# Substitutions in an antibody Fv designed against an excisionase family protein

The target was an excisionase family DNA binding protein from Actinomycetes.

Target sequence: MRQSTLGIDDLRRLRSLVITRQEAAEALGVDPRTITVGIEDGTIPSVKIGRRVVIPREKFLARFADDTTAD

Starting Fv, with VH and VL each numbered sequentially: VH: QVQLVQSGAEVKKPGSSVKVSCKASGYTFTEFLMHWVRQAPGQGLEWMGIILPADGSTYYNQRFKGRVTITADESTSTAYMELSSLRSEDTAVYYCARSDLMDNVLQYWGQGTLVTVSS VL: DIVMTQTPLSLSVTPGQPASISCRSSQSLLDSSGDNYLHWYLQKPGQSPQLLIYKASNRASGVPDRFSGSGSGTDFTLKISRVEAEDVGVYYCMQGREYPHTFGQGTKLEIK

Co-folded model of the target and the binder:
């Protein structure tokens, strides 16, 4: 199974105004559970749509893209 | 039953602005994305931009160089597209179209709004 | 920007005969999940575009089974097994893979 690794710059090219927890985790280089904690404590922007919780891409990029140092 | 009903045709002078509305019904407005697409007479389709009404996030086609602004009013279930500094080449039919969050499939389209820019 | 190229740009078909429209993208439309973000629309004369095929090969609700889509990556085909008079209009492919979304130039289908 090939896992796609997304960097923060790859999020700017994604096809949607929302991203998943998995995509956010890959962009920040963290475990998806870290994203879940950040959603719960408000450090990761989120919006509830129906029963799902999604991450608005533009708000995520605004918070993390300029502050993220290339590894 | 999903419906997207747009405002009526407009005639504008060069240098002015136009704001086209798209009233949605038959679904939960904040659970889907709204796109704007235009079509000049006799020409193909051109994607202008997109909004997530749930939080107001947008993305614009850079071809418009900041002349396009897309907004949504949740209380009226209405999306708006404003195009400023109008030129004659902006004469087109402007469509709103709805997609779900993930696949950008434009399943439902408004009826279109003709905007004519003439000197 | 991903450039979408349709061929032919115009097609004149005898009723009852097949038709085929090609769409090529300048970059792969296949994502890591195996989905192709290529969609087909028909714009009948005087009407708004309507969805025919989504994700390369899935027919939209209410679309007759004489319409089929195929292809992957950068090469896609829309086929009509038996053209009918109601199929007249302009066919567009669209990529939904990245922003800005882009359309092919359109293929005008006429009845001969």
């Amino acid at each position: 199974m090939r896992q796609s690794t997304l960097g923060i710059d790859d999020l700017r090219r994604l096809r949607s105004l929302v991203i998943t927890r998995q995509e956010a985790a890959e962009a920040l280089g963290v475990d998806p559970r870290t994203i879940t904690v950040g959603i719960e404590d408000g450090t990761i922007p989120s919006v509830k749509i129906g029963r799902r919780v999604v991450i608005p891409r533009e708000k995520f990029l605004a918070r993390f893209a300029d502050d993220t140092t290339a590894d | 039953q999903v419906q997207l009903v747009q405002s009526g045709a407009e005639v504008k002078k060069p240098g002015s602005s136009v704001k086209v509305s798209c009233k949605a019904s038959g679904y939960t407005f904040t659970e889907f994305l709204m796109h704007w697409v235009r079509q000049a007479p006799g020409q193909g389709l051109e994607w202008m931009g997109i909004i997530l009404p749930a939080d107001g996030s947008t993305y614009y086609n850079q071809r418009f160089k900041g002349r396009v602004t897309i907004t949504a009013d949740e209380s009226t279930s209405t999306a708006y597209m404003e195009l400023s500094s109008l030129r004659s080449e902006d004469t087109a039919v402007y469509y709103c179209a709805r997609s779900d969050l993930m696949d950008n499939v434009l399943q439902y389209w408004g009826q279109g709004t003709l905007v004519t820019v003439s000197s | 920007d991903i450039v979408m190229t349709q061929t032919p740009l115009s097609l004149s078909v005898t009723p009852g005969q097949p038709a085929s429209i090609s769409c090529r993208s300048s970059q792969s439309l296949l994502d890591s999940s195996g989905d192709n973000y290529l969609h087909w629309y028909l714009q009948k004369p005087g009407q708004s575009p309507q969805l025919l095929i989504y994700k390369a090969s899935n027919r939209a609700s209410g679309v007759p089974d004489r319409f089929s889509g195929s292809g992957s990556g950068t090469d896609f085909t829309l086929k009509i097994s038996r053209v009918e008079a109601e199929d007249v209009g302009v066919y567009y492919c669209m990529q939904g893979r990245e922003y800005p979304h882009t359309f092919g130039q359109g293929t005008k289908l006429e009845i001969k």

All structures and changes in binding were computed, and none was measured.

## 1. VH S57D

With VH S57D installed, the Fv was predicted to be a far inferior binder, and the starting design remained the parent sequence. The CDR-H2 serine had only grazed target L17, P56 and K59. The variant could not be placed reliably on the target, so its contacts offered no explanation.

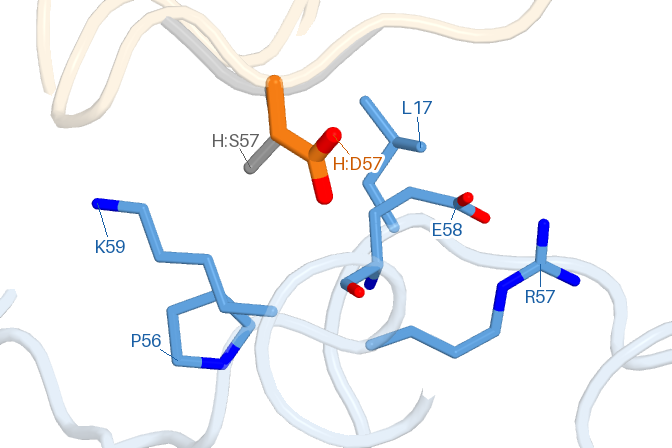
VH S57D laid onto the parent pose near target L17, P56 and K59, with the old side chain gray, the new one orange and target residues blue. Only one of the repeated predictions is pictured each time, with dashes for its possible hydrogen bonds; some don't hold up in repeat predictions, and the text doesn't count them.

## 2. VH S57A

VH S57A was predicted to disfavor complex formation and was dropped. Again, no dependable binding geometry emerged. Since alanine and aspartate both fell short, a small, neutral hydroxyl side chain may suit this position, although serine's faint contacts did not establish why.

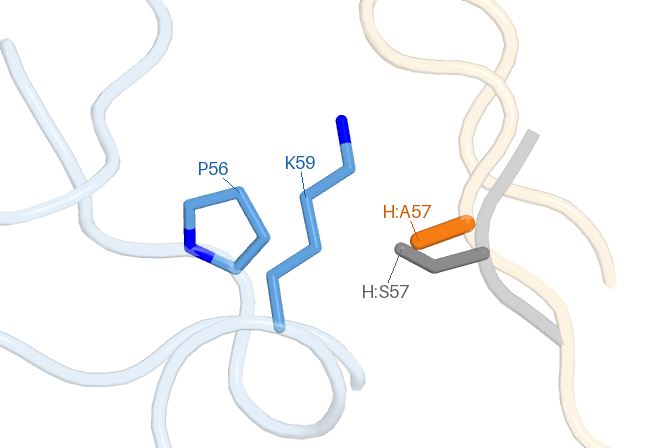
VH S57A beside target P56 and K59.

## 3. VH I50F

Predicted binding of the VH I50F variant was severely impaired, so isoleucine stayed. This CDR-H2 residue had rested against target L17, a hydrophobic loop residue. A rigid ring may have been too bulky there, but the variant's placement was too uncertain to confirm this.

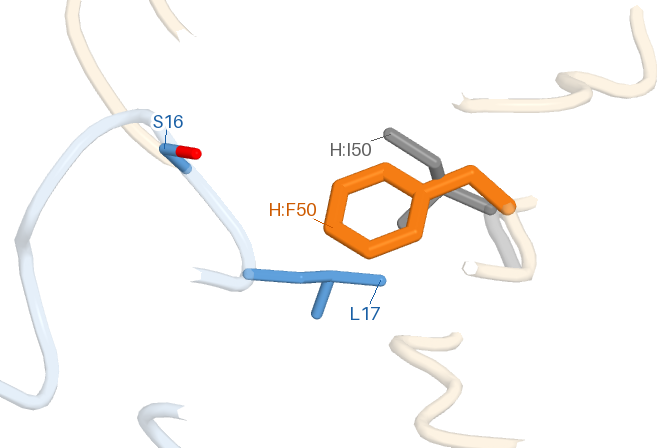
VH I50F laid onto the parent pose near target S16 and L17.

## 4. VH M102D

VH M102D was predicted to bind better than the parent sequence and was carried forward. In CDR-H3, aspartate kept methionine's backbone hydrogen bond to target R15 and added a salt bridge with target R52. Complementing this basic surface probably accounted for the gain.

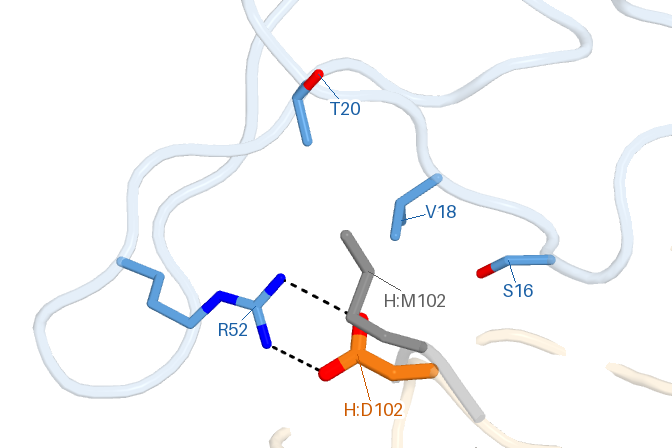
VH M102D with target S16, V18, T20 and R52.

## 5. VH L101Y

In the VH L101Y variant, modelled binding was weaker than in the parent sequence, and leucine was retained. Both CDR-H3 residues made a backbone hydrogen bond to target S16 and touched V18, but tyrosine left target I49 to lie against and hydrogen-bond with R52. The VH D102 salt bridge disappeared, as did the contacts of VH L33 with target L17 and VH A54 with target I49. The larger ring may have unsettled its neighbours.

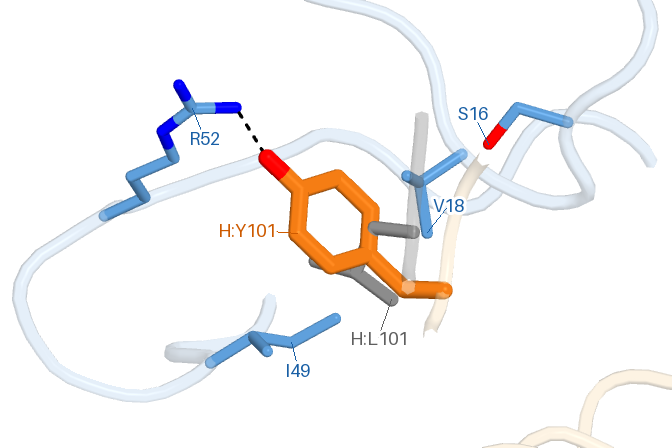
VH L101Y among target S16, V18, I49 and R52.

## 6. VL Y37N

VL Y37N yielded a predicted equivalent binder and was not adopted. The CDR-L1 tyrosine had both packed against and hydrogen-bonded to target R15, whereas asparagine scarcely reached it. The other Fv residues holding R15 may have made these contacts dispensable.

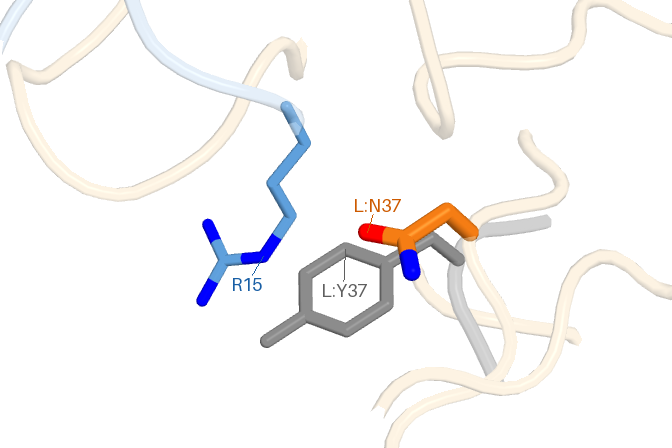
VL Y37N next to target R15.

## 7. VH Y59I

With VH Y59I, the Fv was predicted to be a superior binder and became the parent sequence. The CDR-H2 tyrosine had contacted target E58, while isoleucine reached L17 as well. VH I50 lost its own contact with that leucine, and VL Y99 gained a hydrogen bond to the target R15 backbone. A branched aliphatic side chain at VH 59 plausibly gave target L17 a better hydrophobic partner.

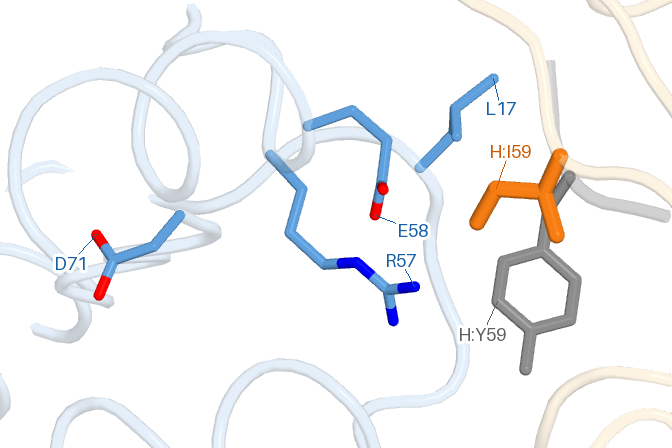
VH Y59I with target L17, R57 and E58.

## 8. VH L101I

VH L101I was predicted to leave complex formation essentially unaffected and was not kept. Isoleucine preserved the backbone hydrogen bond to target S16 and the packing against I49, and also touched R52. VH E31 gained contact with target G50, while VH A54 lost target I49. Either aliphatic isomer apparently fitted.

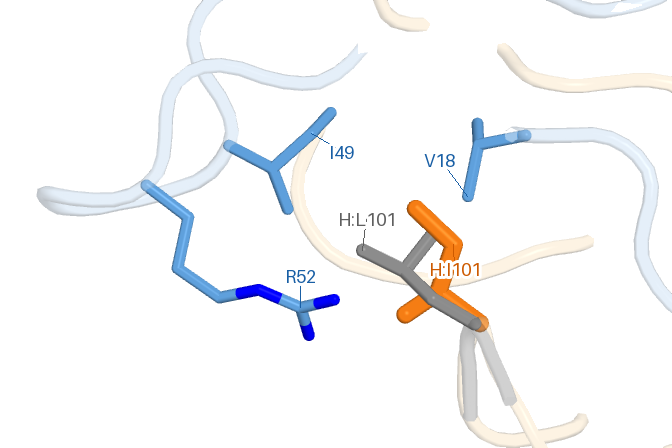
VH L101I beside target V18, I49 and R52.

## 9. VH D55G

Computed binding of the VH D55G variant was impaired, and aspartate remained. Glycine kept this CDR-H2 position's backbone hydrogen bond to target K59 but gave up the salt bridge to that lysine and the packing against P56 and K59. VH A54 also parted from target I49. The backbone bond alone seemed unable to replace the acidic side chain.

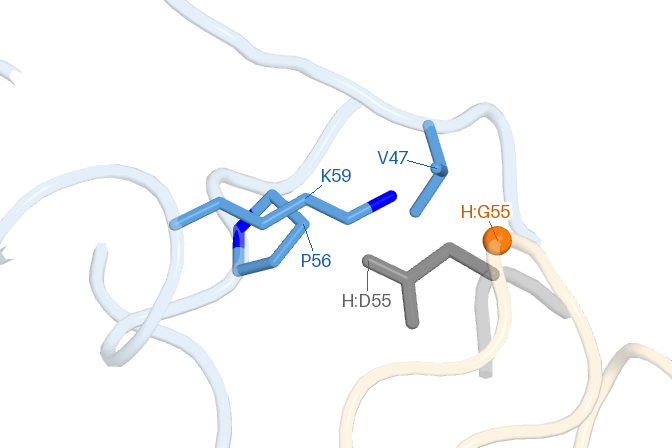
VH D55G near target V47, P56 and K59.

## 10. VH L101S

Against the parent sequence, VH L101S was predicted to bind far worse and was discarded. Serine retained the backbone bond to target S16 and hydrogen-bonded to R52, but no longer covered I49. VH E31 and A54 changed contacts just as in step 8, which pointed to the loss of leucine's own hydrophobic packing as the likely cause.

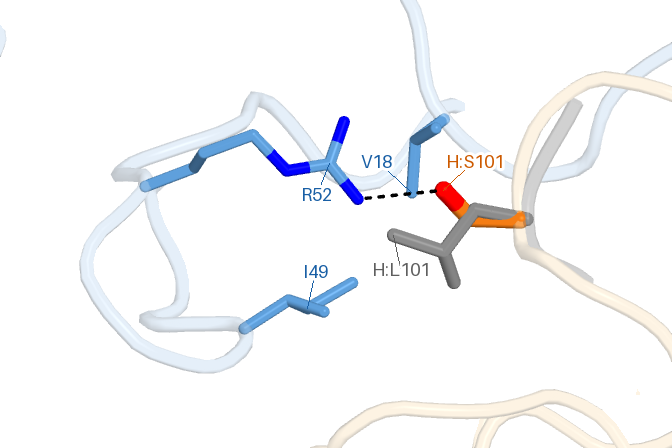
VH L101S beside target V18, I49 and R52.

## 11. VL S33D

In the VL S33D variant, predicted binding was stronger than in the parent sequence, and the substitution was kept. The CDR-L1 serine had made no lasting target contact, whereas aspartate formed a salt bridge with target R15, already paired with VL D31. This second carboxylate probably supplied the benefit. Elsewhere, VH D55 gained contact with target V47 and VH A54 lost target I49.

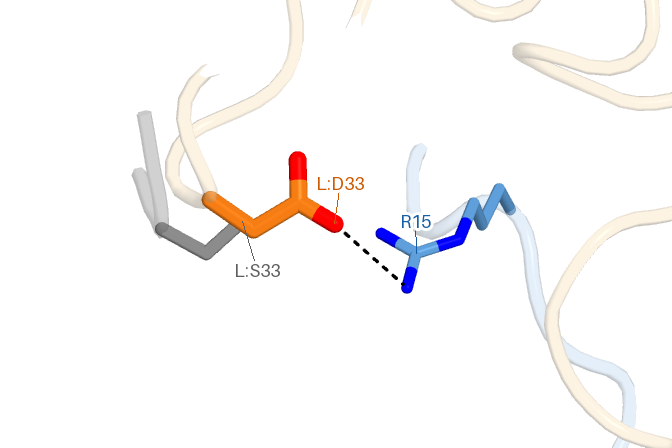
VL S33D next to target R15.

## 12. VL G96N

VL G96N gave an equivalent binder by prediction, and glycine was left in place. Both residues at this CDR-L3 position only brushed target R15. VH L101 gained contact with target V18 but lost its backbone bond to S16, while target R15 lost its hydrogen bond from VH N104 and its packing with VL Y99. These shifts carried no evident net cost.

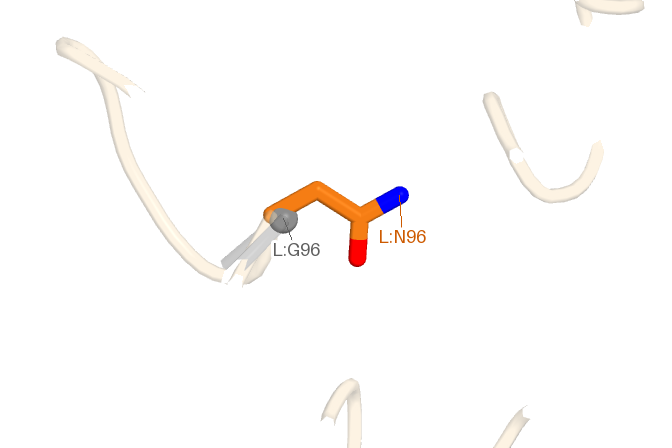
VL G96N, with no target residue near enough to be drawn.

## 13. VL G96Q

With VL G96Q installed, the Fv was expected to be an inferior binder and was set aside. Glutamine, like glycine, hardly met target R15, but that arginine lost its salt bridge with VL D33 and its backbone's hydrogen bonds with VH N104 and VL Y99. New contacts of VH I50, A54 and D103 with target L17, I49 and R15, respectively, apparently did not compensate. The longer side chain may have disturbed the surrounding loops.

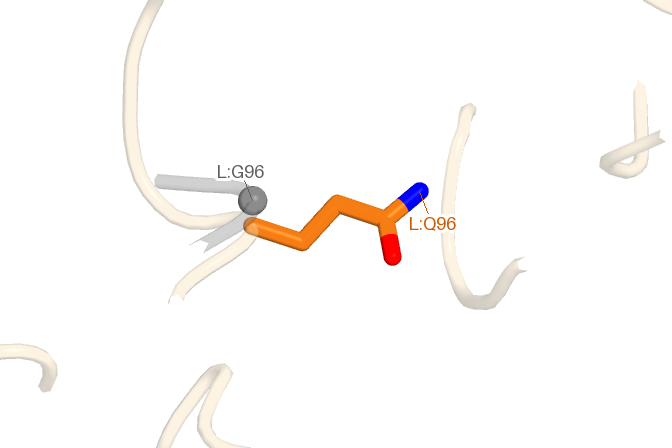
VL G96Q, with no target residue near enough to be drawn.

## 14. VH D55T

VH D55T was predicted to strongly disfavor complex formation and was rejected. Threonine still lay against target V47 and P56 but lost all of aspartate's interactions with K59. VL Y99 also lost target S16 and its bond to the L17 backbone, although VH L52 and A54 gained target I49. Together with step 9, this suggested that the charge pair with target K59 mattered.

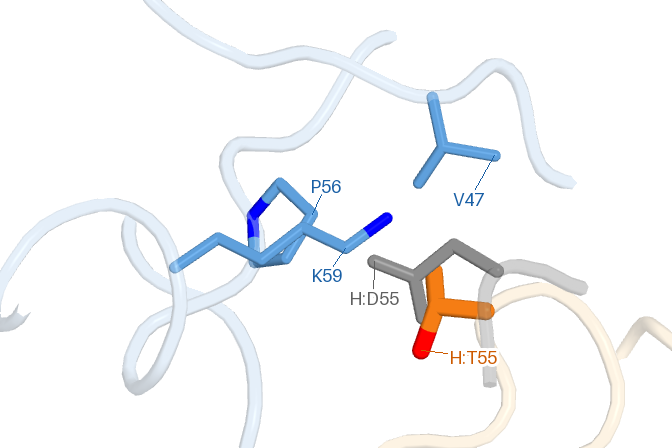
VH D55T near target V47, P56 and K59.

## 15. VH I59R

Modelled binding of the VH I59R variant was impaired, so isoleucine was retained. Arginine formed a salt bridge with target E58 but sat close to the positive target R57 and gave up packing against L17, which VH I50 touched again. Repulsion and lost hydrophobic contact probably outweighed the new ion pair.

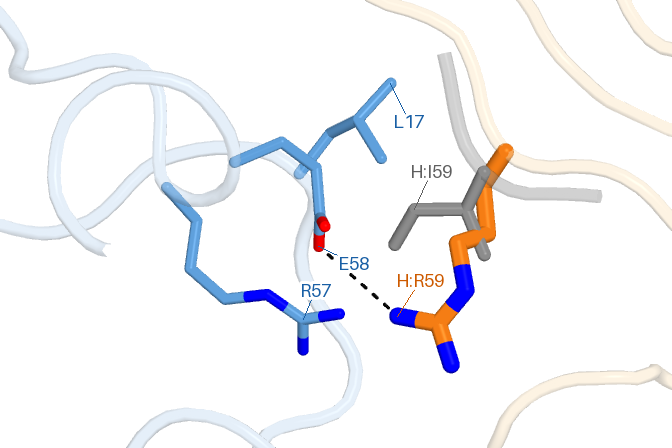
VH I59R with target L17, R57 and E58.

## 16. VH D102E

VH D102E was predicted to bind about as well as the parent sequence and was not adopted. By this stage, aspartate showed only its backbone bond to target R15, without the earlier salt bridge to R52. Glutamate made both, and VH L52 and A54 gained contact with target I49. Negative charge here may have mattered more than one particular ion pair.

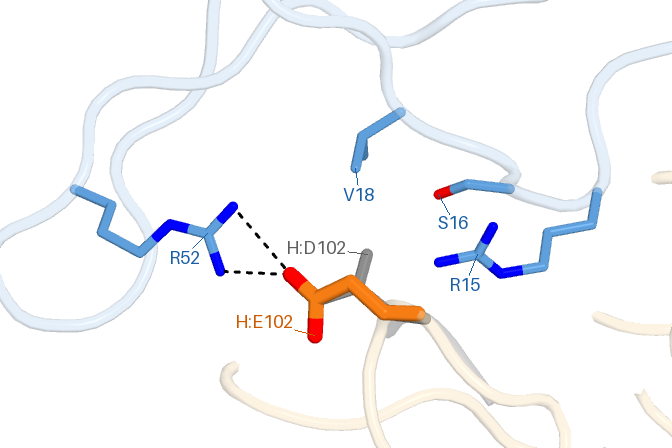
VH D102E among target R15, S16, V18 and R52.

## 17. VL Y99I

VL Y99I produced a predicted poorer binder and was not carried forward. The CDR-L3 tyrosine had hydrogen-bonded to the backbone of target R15 and L17 while lying against R15, S16 and R57. Isoleucine merely skimmed target R15 and R57. Losing the ring and hydroxyl probably cost more than VH L52 and A54 recovered by reaching target I49.

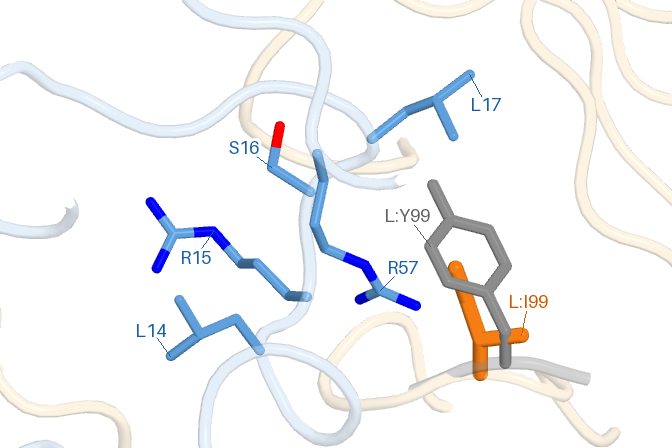
VL Y99I with target L14, R15, S16, L17 and R57.

## Resulting design

The best design combined VH Y59I/M102D with VL S33D and was predicted to bind far better than the starting Fv, with a confidently modelled interface.

Final sequence: VH: QVQLVQSGAEVKKPGSSVKVSCKASGYTFTEFLMHWVRQAPGQGLEWMGIILPADGSTIYNQRFKGRVTITADESTSTAYMELSSLRSEDTAVYYCARSDLDDNVLQYWGQGTLVTVSS VL: DIVMTQTPLSLSVTPGQPASISCRSSQSLLDSDGDNYLHWYLQKPGQSPQLLIYKASNRASGVPDRFSGSGSGTDFTLKISRVEAEDVGVYYCMQGREYPHTFGQGTKLEIK

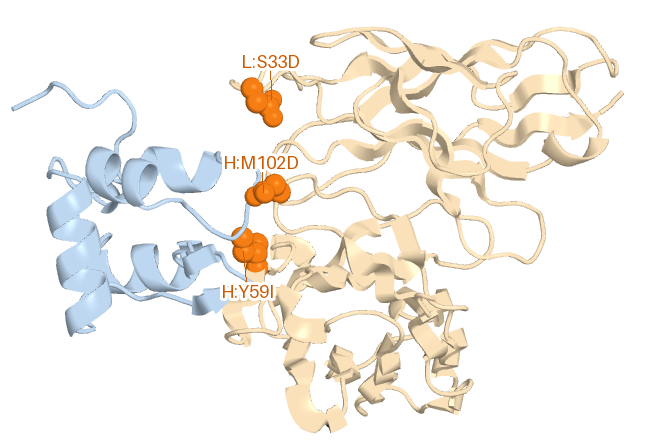
The whole final complex, with the target pale blue, the Fv pale orange and the side chains of VH I59, VH D102 and VL D33 as orange spheres.

## What this target wants from a binder

The predictions favored acidic side chains facing the target's basic residues: VL D31 and D33 at target R15, VH D55 at target K59, and aspartate or glutamate at VH 102 near target R52. They favored aliphatic side chains at the hydrophobic sites, with isoleucine at VH 50 and 59 around target L17 and leucine or isoleucine at VH 101 against target I49. The target loop from R15 to L17 was held by hydrogen bonds from CDR-H3 and from VL 99, where tyrosine was preferred. The tyrosine at VL 37, by contrast, could give way to asparagine.

The predictions disfavored removing the charge at VH 55 and trading hydrophobic packing for a polar contact at VH 59 or 101. They also argued against phenylalanine at VH 50, glutamine at VL 96, and alanine or aspartate in place of VH S57. Negative charge was therefore favored only at particular positions, and even residues with little direct contact could not be changed freely.